# Side-chain choices for a minibinder against a DUF4145 protein

A protein surface that mixes hydrophobic side chains, charges and exposed backbone poses a chemical problem: a binder must displace water from it while compensating for the hydrogen bonds that water supplied. Here the surface belongs to a DUF4145 domain-containing protein from Pseudomonas, and its partner is a 72-residue minibinder. All structures and binding effects below are computed, so they are plausible estimates rather than measurements.

Target sequence: MKFYQEGDKSRAICSHCEGLVQTTFTRRNVPFDDGLGEAKGVLVSVCDVCDQVVGIPAQSTPAIKAAREAAVVSIETRLPASYLDRLDQAMHVITTAAATKHRKMFLSLYIDFLAREQRAGERTIFTWGQAACTAVDEETHLDHLFNVCPHKEESKRLSLKLNAHIASELDDLQTRSQLSRTDFIKHMICQMQNDVVTSPKEKLVQELTLFARAAV

Starting binder sequence: SNLEILEEKVEDDFVVLRLKVKGKMSKEAVREVLRIVRFQRRRYMASLKPFMQDIEEDEDGNLYIKIRLILR

The predicted pose of the binder on its target:
Amino acid sequence: MKFYQEGDKSRAICSHCEGLVQTTFTRRNVPFDDGLGEAKGVLVSVCDVCDQVVGIPAQSTPAIKAAREAAVVSIETRLPASYLDRLDQAMHVITTAAATKHRKMFLSLYIDFLAREQRAGERTIFTWGQAACTAVDEETHLDHLFNVCPHKEESKRLSLKLNAHIASELDDLQTRSQLSRTDFIKHMICQMQNDVVTSPKEKLVQELTLFARAAV
Amino acid sequence: SNLEILEEKVEDDFVVLRLKVKGKMSKEAVREVLRIVRFQRRRYMASLKPFMQDIEEDEDGNLYIKIRLILR
């Protein structure tokens, strides 16, 4: 693989000029066509005639992949307030400085933790949906299973902005669980409370504490 | 056309194309390469317009173009 530096010259086909042109390698921002992110400050080849980015050298592959995975995806759901209180309790156990604005970070970290455990065979996600499939009322079933008060509570909005990698992991876990998006998030919050508060998993608590020190 | 497709495969997150152009890169050859790239971008739903291009020349003056299209 040939490595290039800023200022290096090469040849490439320019679609704008419709020709084989001389190019110069320089650093540019390159947005993805679907609008989900951009690769910033990436070494690319630029047409010497029209100044358009025409090529991406193989050495820039890691930056392109990193930028694609860092793109954010918005997910919104509504939950009974008691589930959000459970999430906040788990966060508070990790750091007393945790506030509502930190919910996205903690959930993202927990999603990744669950996905890693599932891939390692250390978590049985499919059982979440099997228990739900026997319930007459999905909301009542989850509340009963996790010992949540059964009376109706005010519904609150939870908004998450997840990078593409975390969003993909959430989708895969939800599919494996056979739960709706809302019911999956409810179950996940209860599992997070268990894994952080009730029966703490040392590895998870250490990871969350490390990130909380950097971000909170 | 003096253009030959030597290889097409999916490799990791890329579609890899290897093309041979006999002799110099004519305007017709350039248009044909761009047509192939546009077709493959549509077929594989590539997410980035710029693409990797490595162009090498052999002893007989033939050009070999390695193209990589990013899939996501």
């Amino acid at each position: 693989m040939k490595f290039y530096q800023e200022g290096d010259k090469s040849r490439a086909i320019c679609s704008h000029c419709e020709g084989l042109v001389q190019t110069t390698f320089t650093r540019r921002n390159v947005p993805f066509d679907d609008g989900l992110g951009e690769a910033k400050g990436v070494l690319v080849s630029v047409c010497d005639v029209c100044d358009q980015v025409v090529g991406i050298p193989a050495q820039s592959t890691p930056a392109i992949k990193a930028a694609r995975e860092a793109a954010v995806v918005s997910i919104e759901t509504r939950l009974p307030a008691s589930y959000l209180d459970r999430l906040d309790q788990a966060m508070h156990v990790i750091t007393t400085a945790a506030a509502t604005k930190h919910r996205k970070m903690f959930l993202s970290l927990y999603i990744d933790f669950l996905a890693r455990e599932q891939r390692a065979g250390e978590r049985t996600i499919f059982t979440w949906g099997q228990a739900a499939c026997t319930a007459v009322d999905e909301e009542t079933h989850l509340d009963h299973l996790f010992n949540v008060c059964p009376h109706k509570e005010e519904s609150k909005r939870l908004s998450l902005k997840l990078n593409a990698h975390i969003a993909s992991e959430l989708d895969d876990l939800q599919t494996r669980s056979q739960l709706s998006r809302t019911d999956f998030i409810k179950h996940m919050i209860c599992q997070m409370q268990n894994d952080v508060v009730t029966s703490p998993k040392e590895k998870l608590v250490q990871e969350l504490t490390l990130f909380a020190r950097a971000a909170v | 056309s003096n253009l030959e497709i030597l290889e097409e495969k999916v490799e990791d997150d890329f579609v890899v194309l290897r093309l041979k152009v006999k002799g110099k890169m004519s305007k017709e050859a350039v248009r044909e390469v761009l047509r192939i790239v546009r077709f493959q971008r549509r077929r594989y739903m590539a997410s980035l317009k710029p693409f990797m291009q490595d162009i090498e020349e052999d002893e007989d003056g033939n050009l070999y173009i390695k193209i990589r299209l990013i899939l996501r």

Each trial makes replacements in the running best binder and is judged against it.

## Trial 1: Position 51

Binder loop residue Phe51 only grazes target Val54, Gly55 and Ile56. Is changing phenylalanine 51 to alanine predicted to mature affinity?

Result: No, predicted affinity stays flat, and the starting design remains the running best. Ala51 forms a backbone hydrogen bond with target Ile56, and the ring appears dispensable.

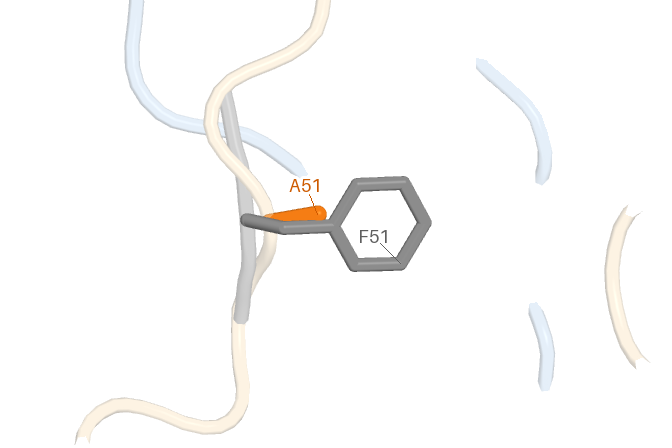
Phenylalanine 51 to alanine, with the old side chain gray and the new one orange; target residues, blue in other close-ups, are too distant to appear. Throughout, dashed lines are the polar contacts of just the one model drawn; a bond that most other predictions lack is treated as absent in the text.

## Trial 2: Position 72

The binder's terminal Arg72 hydrogen-bonds through its backbone to target Arg68. After changing arginine 72 to phenylalanine, does the modelled binder hold on as well?

Result: Yes, and it is predicted to hold even better, so Phe72 is carried forward. The ring lies against target Thr61, Ile64, Lys65 and Arg68. It probably suits the hydrocarbon portions of these helical residues, and it removes a positive charge from a positive neighborhood.

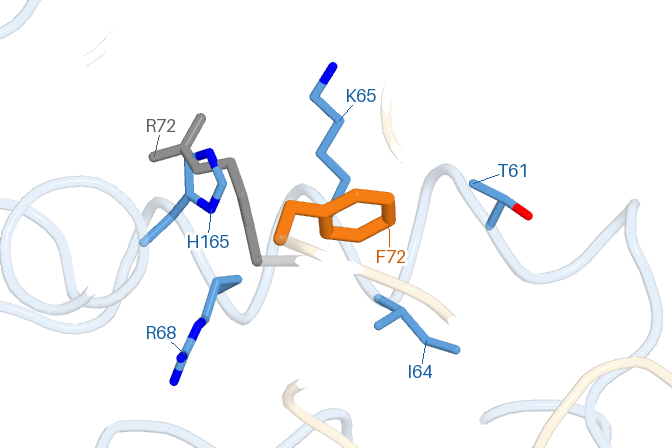
Arginine 72 to phenylalanine, with target Thr61, Ile64, Lys65 and Arg68.

## Trial 3: Positions 30 and 47

Binder helix residue Val30 touches target Glu18 and Gly19, while binder loop residue Ser47 shares a backbone hydrogen bond with target Asp33. Would changing valine 30 to glutamine and serine 47 to valine strengthen predicted binding?

Result: No, it is predicted to weaken instead. Gln30 hydrogen-bonds to the backbone of target Leu20 and Val47 meets target Phe32, but binder Leu48, Gln53 and Ile55 each lose a contact. Those losses may outweigh the gains, though neither replacement can be blamed alone.

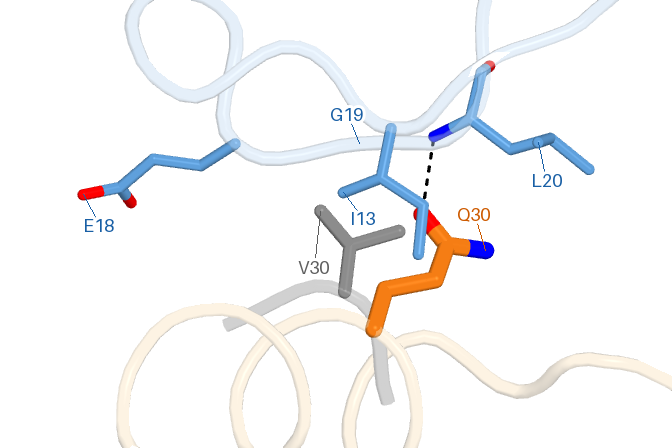
Valine 30 to glutamine, with target Ile13, Glu18, Gly19 and Leu20.

## Trial 4: Positions 31 and 41

On the binder helix, Arg31 and Arg41 form salt bridges with target Glu18 and Asp33, respectively. Would changing arginine 31 to lysine and arginine 41 to asparagine be worthwhile?

Result: No, computed binding declines. Neither new residue keeps a steady target contact, and the binder shifts position. The lost bridges may have helped orient the helix; lysine retains the charge but lacks arginine's reach.

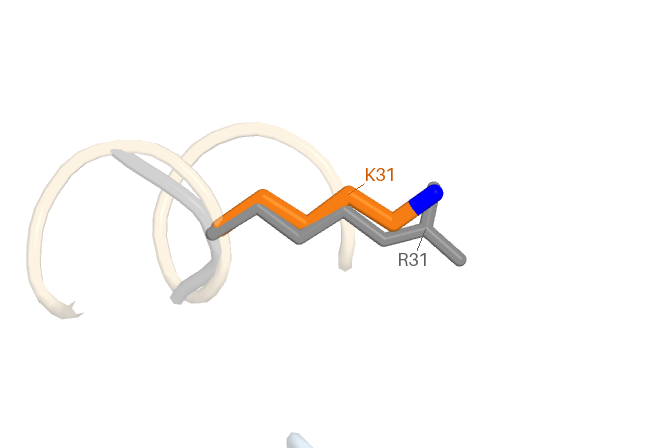
Arginine 31 to lysine, with no target residue near enough to draw.

## Trial 5: Positions 41 and 53

Binder strand residue Gln53 touches target Ala12 and Ile13 and hydrogen-bonds to the target backbone at Ile13 and Val54. Binder Arg41 pairs with target Asp33. Is changing arginine 41 to methionine and glutamine 53 to phenylalanine expected to mature affinity?

Result: No, the pair erodes predicted affinity. Met41 merely brushes Asp33, while Phe53 keeps the packing without the hydrogen bonds. Either loss of polar contact could be responsible.

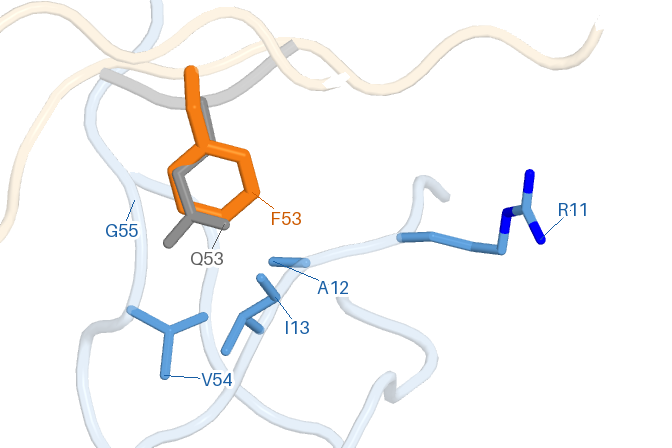
Glutamine 53 to phenylalanine, with target Ala12, Ile13 and Val54.

## Trial 6: Positions 53 and 57

Binder Gln53 bonds to the target backbone, while Glu57, on the same strand, hardly reaches target Arg11. After changing glutamine 53 to methionine and glutamate 57 to aspartate, does the modelled binder hold on as well?

Result: Yes, about as well in the prediction, and the running best stands. Met53 has no stable target contact, but Asp57 forms a salt bridge with Arg11, possibly offsetting that loss.

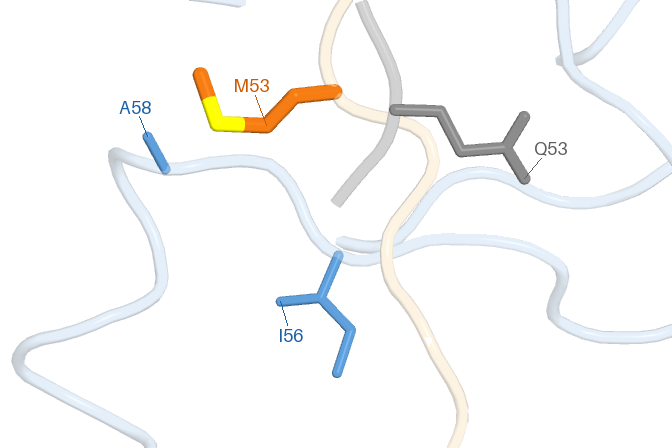
Glutamine 53 to methionine, with target Ile56 and Ala58.

## Trial 7: Positions 33 and 34

Binder helix residues Val33 and Leu34 rest against target Ile13, and Leu34 also meets target Ser15. Would changing valine 33 to isoleucine and leucine 34 to phenylalanine strengthen predicted binding?

Result: Yes, it is predicted to get stronger, and both replacements are carried forward. Both positions keep their partners, Phe34 adds target Cys14, and binder Lys27 and Arg31 settle against target Glu18. The larger hydrophobic pair probably covers this target strand more fully, though the credit cannot be divided.

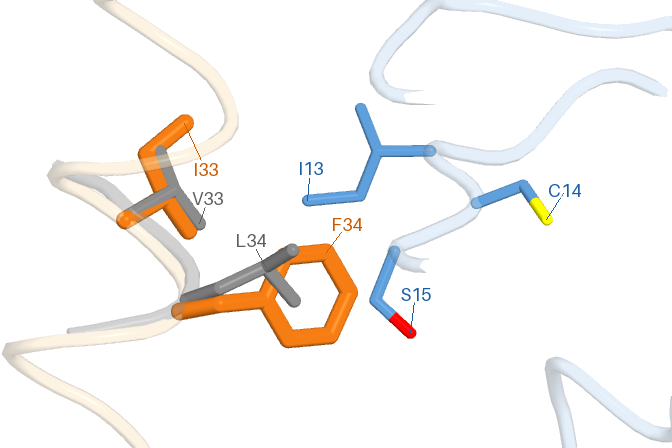
Valine 33 to isoleucine and leucine 34 to phenylalanine, with target Ile13, Cys14 and Ser15.

## Trial 8: Position 49

Binder loop residue Lys49 makes only glancing contact with target Asp33. Would a change from lysine 49 to glutamate be worth keeping?

Result: No, modelled binding declines. Glu49 gains a hydrogen bond from its backbone to Asp33 but brings two negative charges close together. Repulsion likely outweighs the new bond.

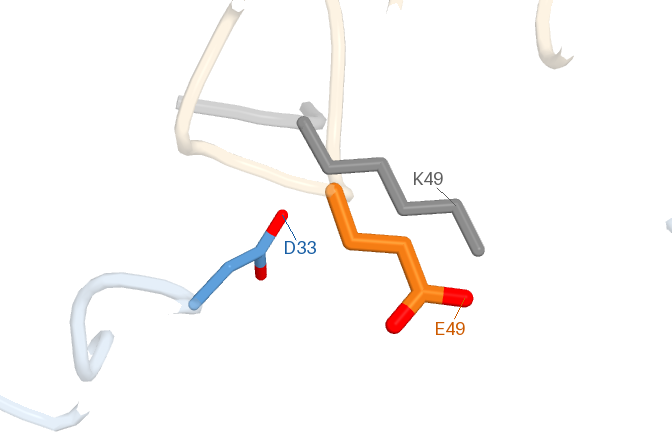
Lysine 49 to glutamate, with target Asp33.

## Trial 9: Position 45

Binder loop residue Met45 just brushes target Leu109. Is changing methionine 45 to phenylalanine predicted to mature affinity?

Result: No, computed affinity stays flat, so methionine remains. Phe45 lies against target Asp172 and Thr175, polar partners that may offer an aromatic ring little reward.

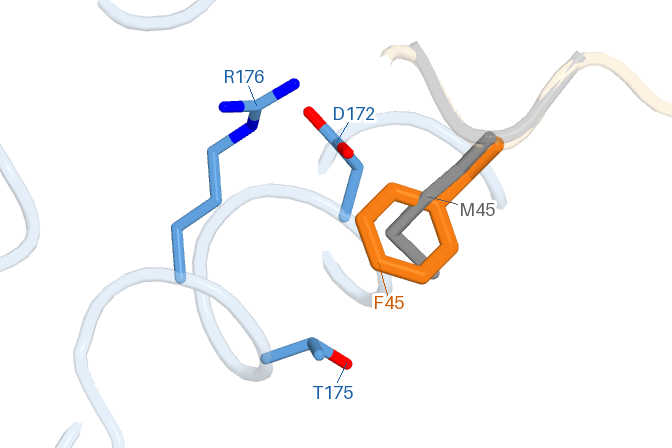
Methionine 45 to phenylalanine, with target Asp172, Thr175 and Arg176.

## Trial 10: Positions 43 and 57

Binder helix residue Arg43 has no lasting target contact, while binder Glu57 now forms a salt bridge with target Arg11. After changing arginine 43 to leucine and glutamate 57 to asparagine, does the modelled binder hold on as well?

Result: Yes, its predicted hold is about the same, and neither replacement is kept. Leu43 meets target Glu207 and Leu210, and Asn57 hydrogen-bonds to Arg11. Added packing may balance the lost charge pairing, or both may matter little.

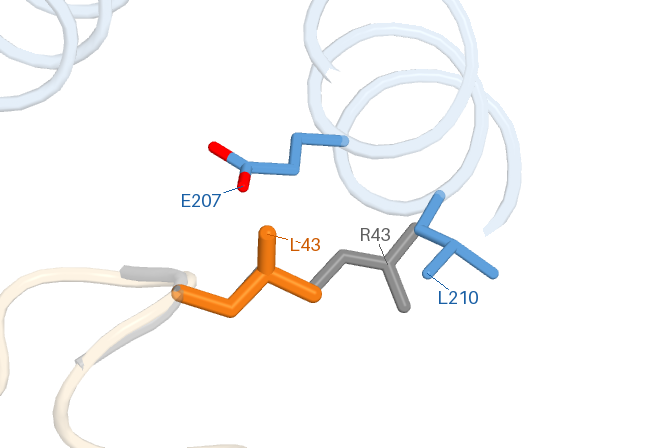
Arginine 43 to leucine, with target Glu207 and Leu210.

## Trial 11: Position 72

Binder Phe72 sits against target Thr61, Ile64 and Lys65. Would changing phenylalanine 72 to tryptophan strengthen predicted binding?

Result: No, it is predicted to weaken greatly. Trp72 contacts only target Arg68, and binder Leu48 loses target Val30 and Ile56. In this sequence context, the larger ring apparently fails to settle where phenylalanine sits.

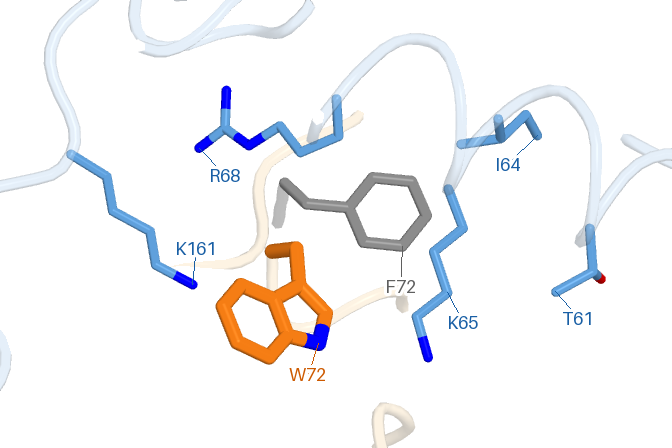
Phenylalanine 72 to tryptophan, with target Thr61, Ile64, Lys65, Arg68 and Lys161.

## Trial 12: Positions 69 and 72

Binder strand residue Leu69 makes no steady target contact, while binder Phe72 covers target Thr61, Ile64 and Lys65. Would changing leucine 69 to isoleucine and phenylalanine 72 to tryptophan be worthwhile?

Result: Yes, predicted binding improves, and this becomes the running best. Trp72 retains those partners and hydrogen-bonds through its backbone to target Arg68. Only Ile69 distinguishes this variant from the previous one, yet it has no steady target contact to explain the reversal. It may adjust the binder's strand so that tryptophan fits.

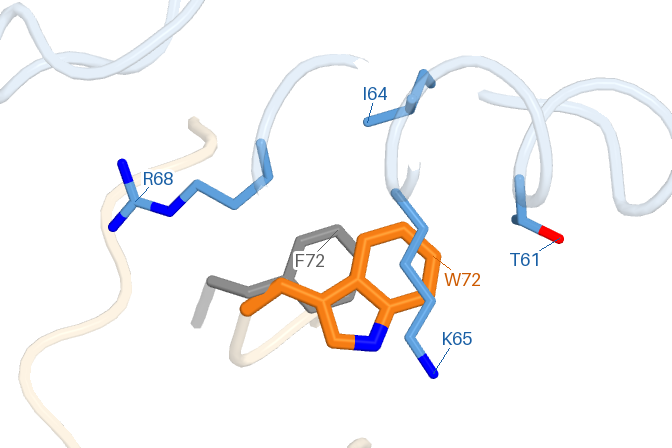
Phenylalanine 72 to tryptophan, with target Thr61, Ile64, Lys65 and Arg68.

## Trial 13: Positions 30 and 42

On the binder helix, Val30 touches target Glu18 and Gly19, while Arg42 has no consistent target partner. Is changing valine 30 to alanine and arginine 42 to isoleucine expected to mature affinity?

Result: No, predicted affinity stays level, and the running best stands. Ala30 keeps Glu18, Ile42 grazes target Lys101, and binder Met25 takes over the contact with Gly19, perhaps compensating for the smaller alanine.

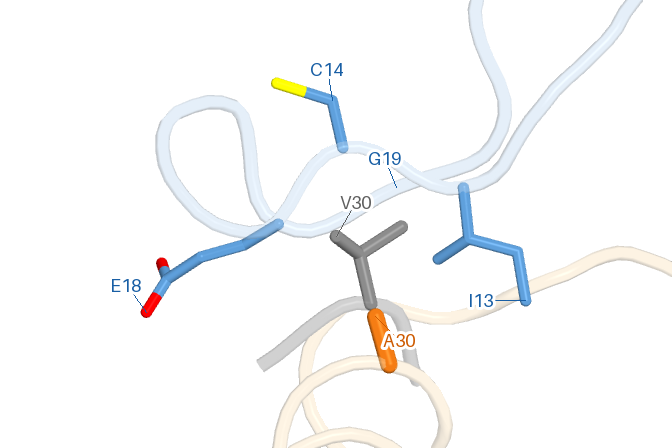
Valine 30 to alanine, with target Ile13, Cys14, Glu18 and Gly19.

## Trial 14: Position 52

Binder strand residue Met52 nestles against target Ile56, Ala58 and Thr61. After changing methionine 52 to aspartate, does the modelled binder hold on as well?

Result: No, it is predicted to hold less well. Asp52 gives up those partners and touches only target Pro57. A short, charged side chain probably suits this largely nonpolar patch poorly, since shedding its water is costly.

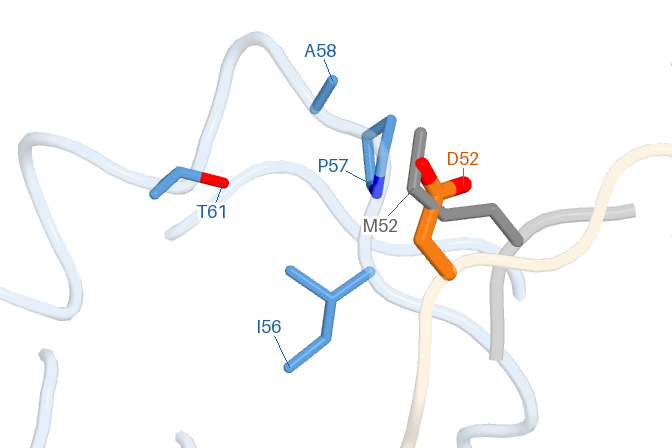
Methionine 52 to aspartate, with target Ile56, Pro57, Ala58 and Thr61.

## Trial 15: Position 50

Binder loop residue Pro50 lies against target Val30, Val53 and Ile56. Would changing proline 50 to asparagine strengthen predicted binding?

Result: No, it is expected to stay about the same, and proline remains. Asn50 keeps only Ile56, while binder Gln53 regains packing against target Ile13. The contacts do not clearly explain this tolerance.

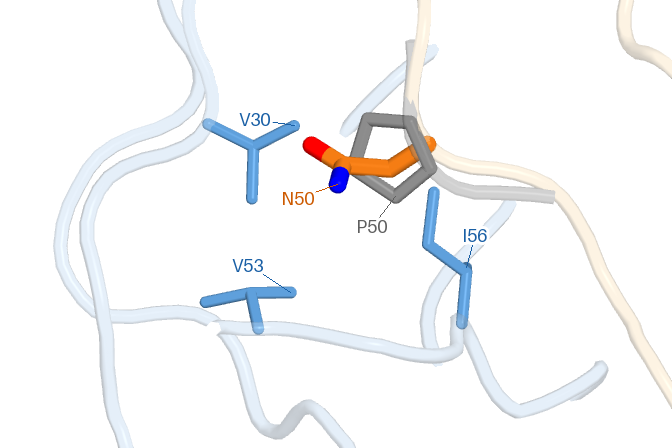
Proline 50 to asparagine, with target Val30, Val53 and Ile56.

## What this target wants from a binder

The overall best design comes from trial 12 and is predicted to bind far better than the start, from which it differs at Ile33, Phe34, Ile69 and Trp72.

Final binder sequence: SNLEILEEKVEDDFVVLRLKVKGKMSKEAVREIFRIVRFQRRRYMASLKPFMQDIEEDEDGNLYIKIRIILW

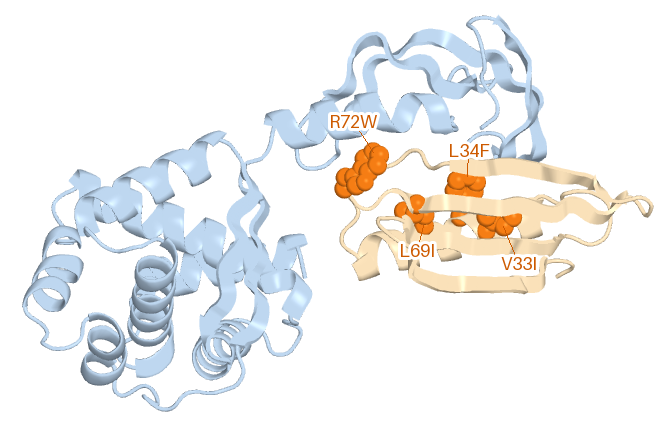
The final complex, with the target pale blue, the binder pale orange and side chains that differ from the start as orange spheres.

The predictions favor hydrophobic coverage of several patches. Binder Ile33 and Phe34 together suit the strand around target Ile13, and binder Met52 suits the surface around target Ile56. At binder position 72, they favor an aromatic ring against target Thr61, Ile64 and Lys65: phenylalanine or, better, tryptophan accompanied by binder Ile69.

Around these patches, the predictions favor keeping binder Arg31 and Arg41 opposite target Glu18 and Asp33, although that evidence comes from paired replacements. Binder Gln53 supplies hydrogen bonds to the target backbone but appears replaceable in at least one combination, and binder positions 45, 50 and 51 tolerate the replacements tried.

The predictions argue against a negative charge at binder position 49 or 52, and against Trp72 while Leu69 remains. They also caution against judging a replacement by its new contacts alone, since it may cost others elsewhere.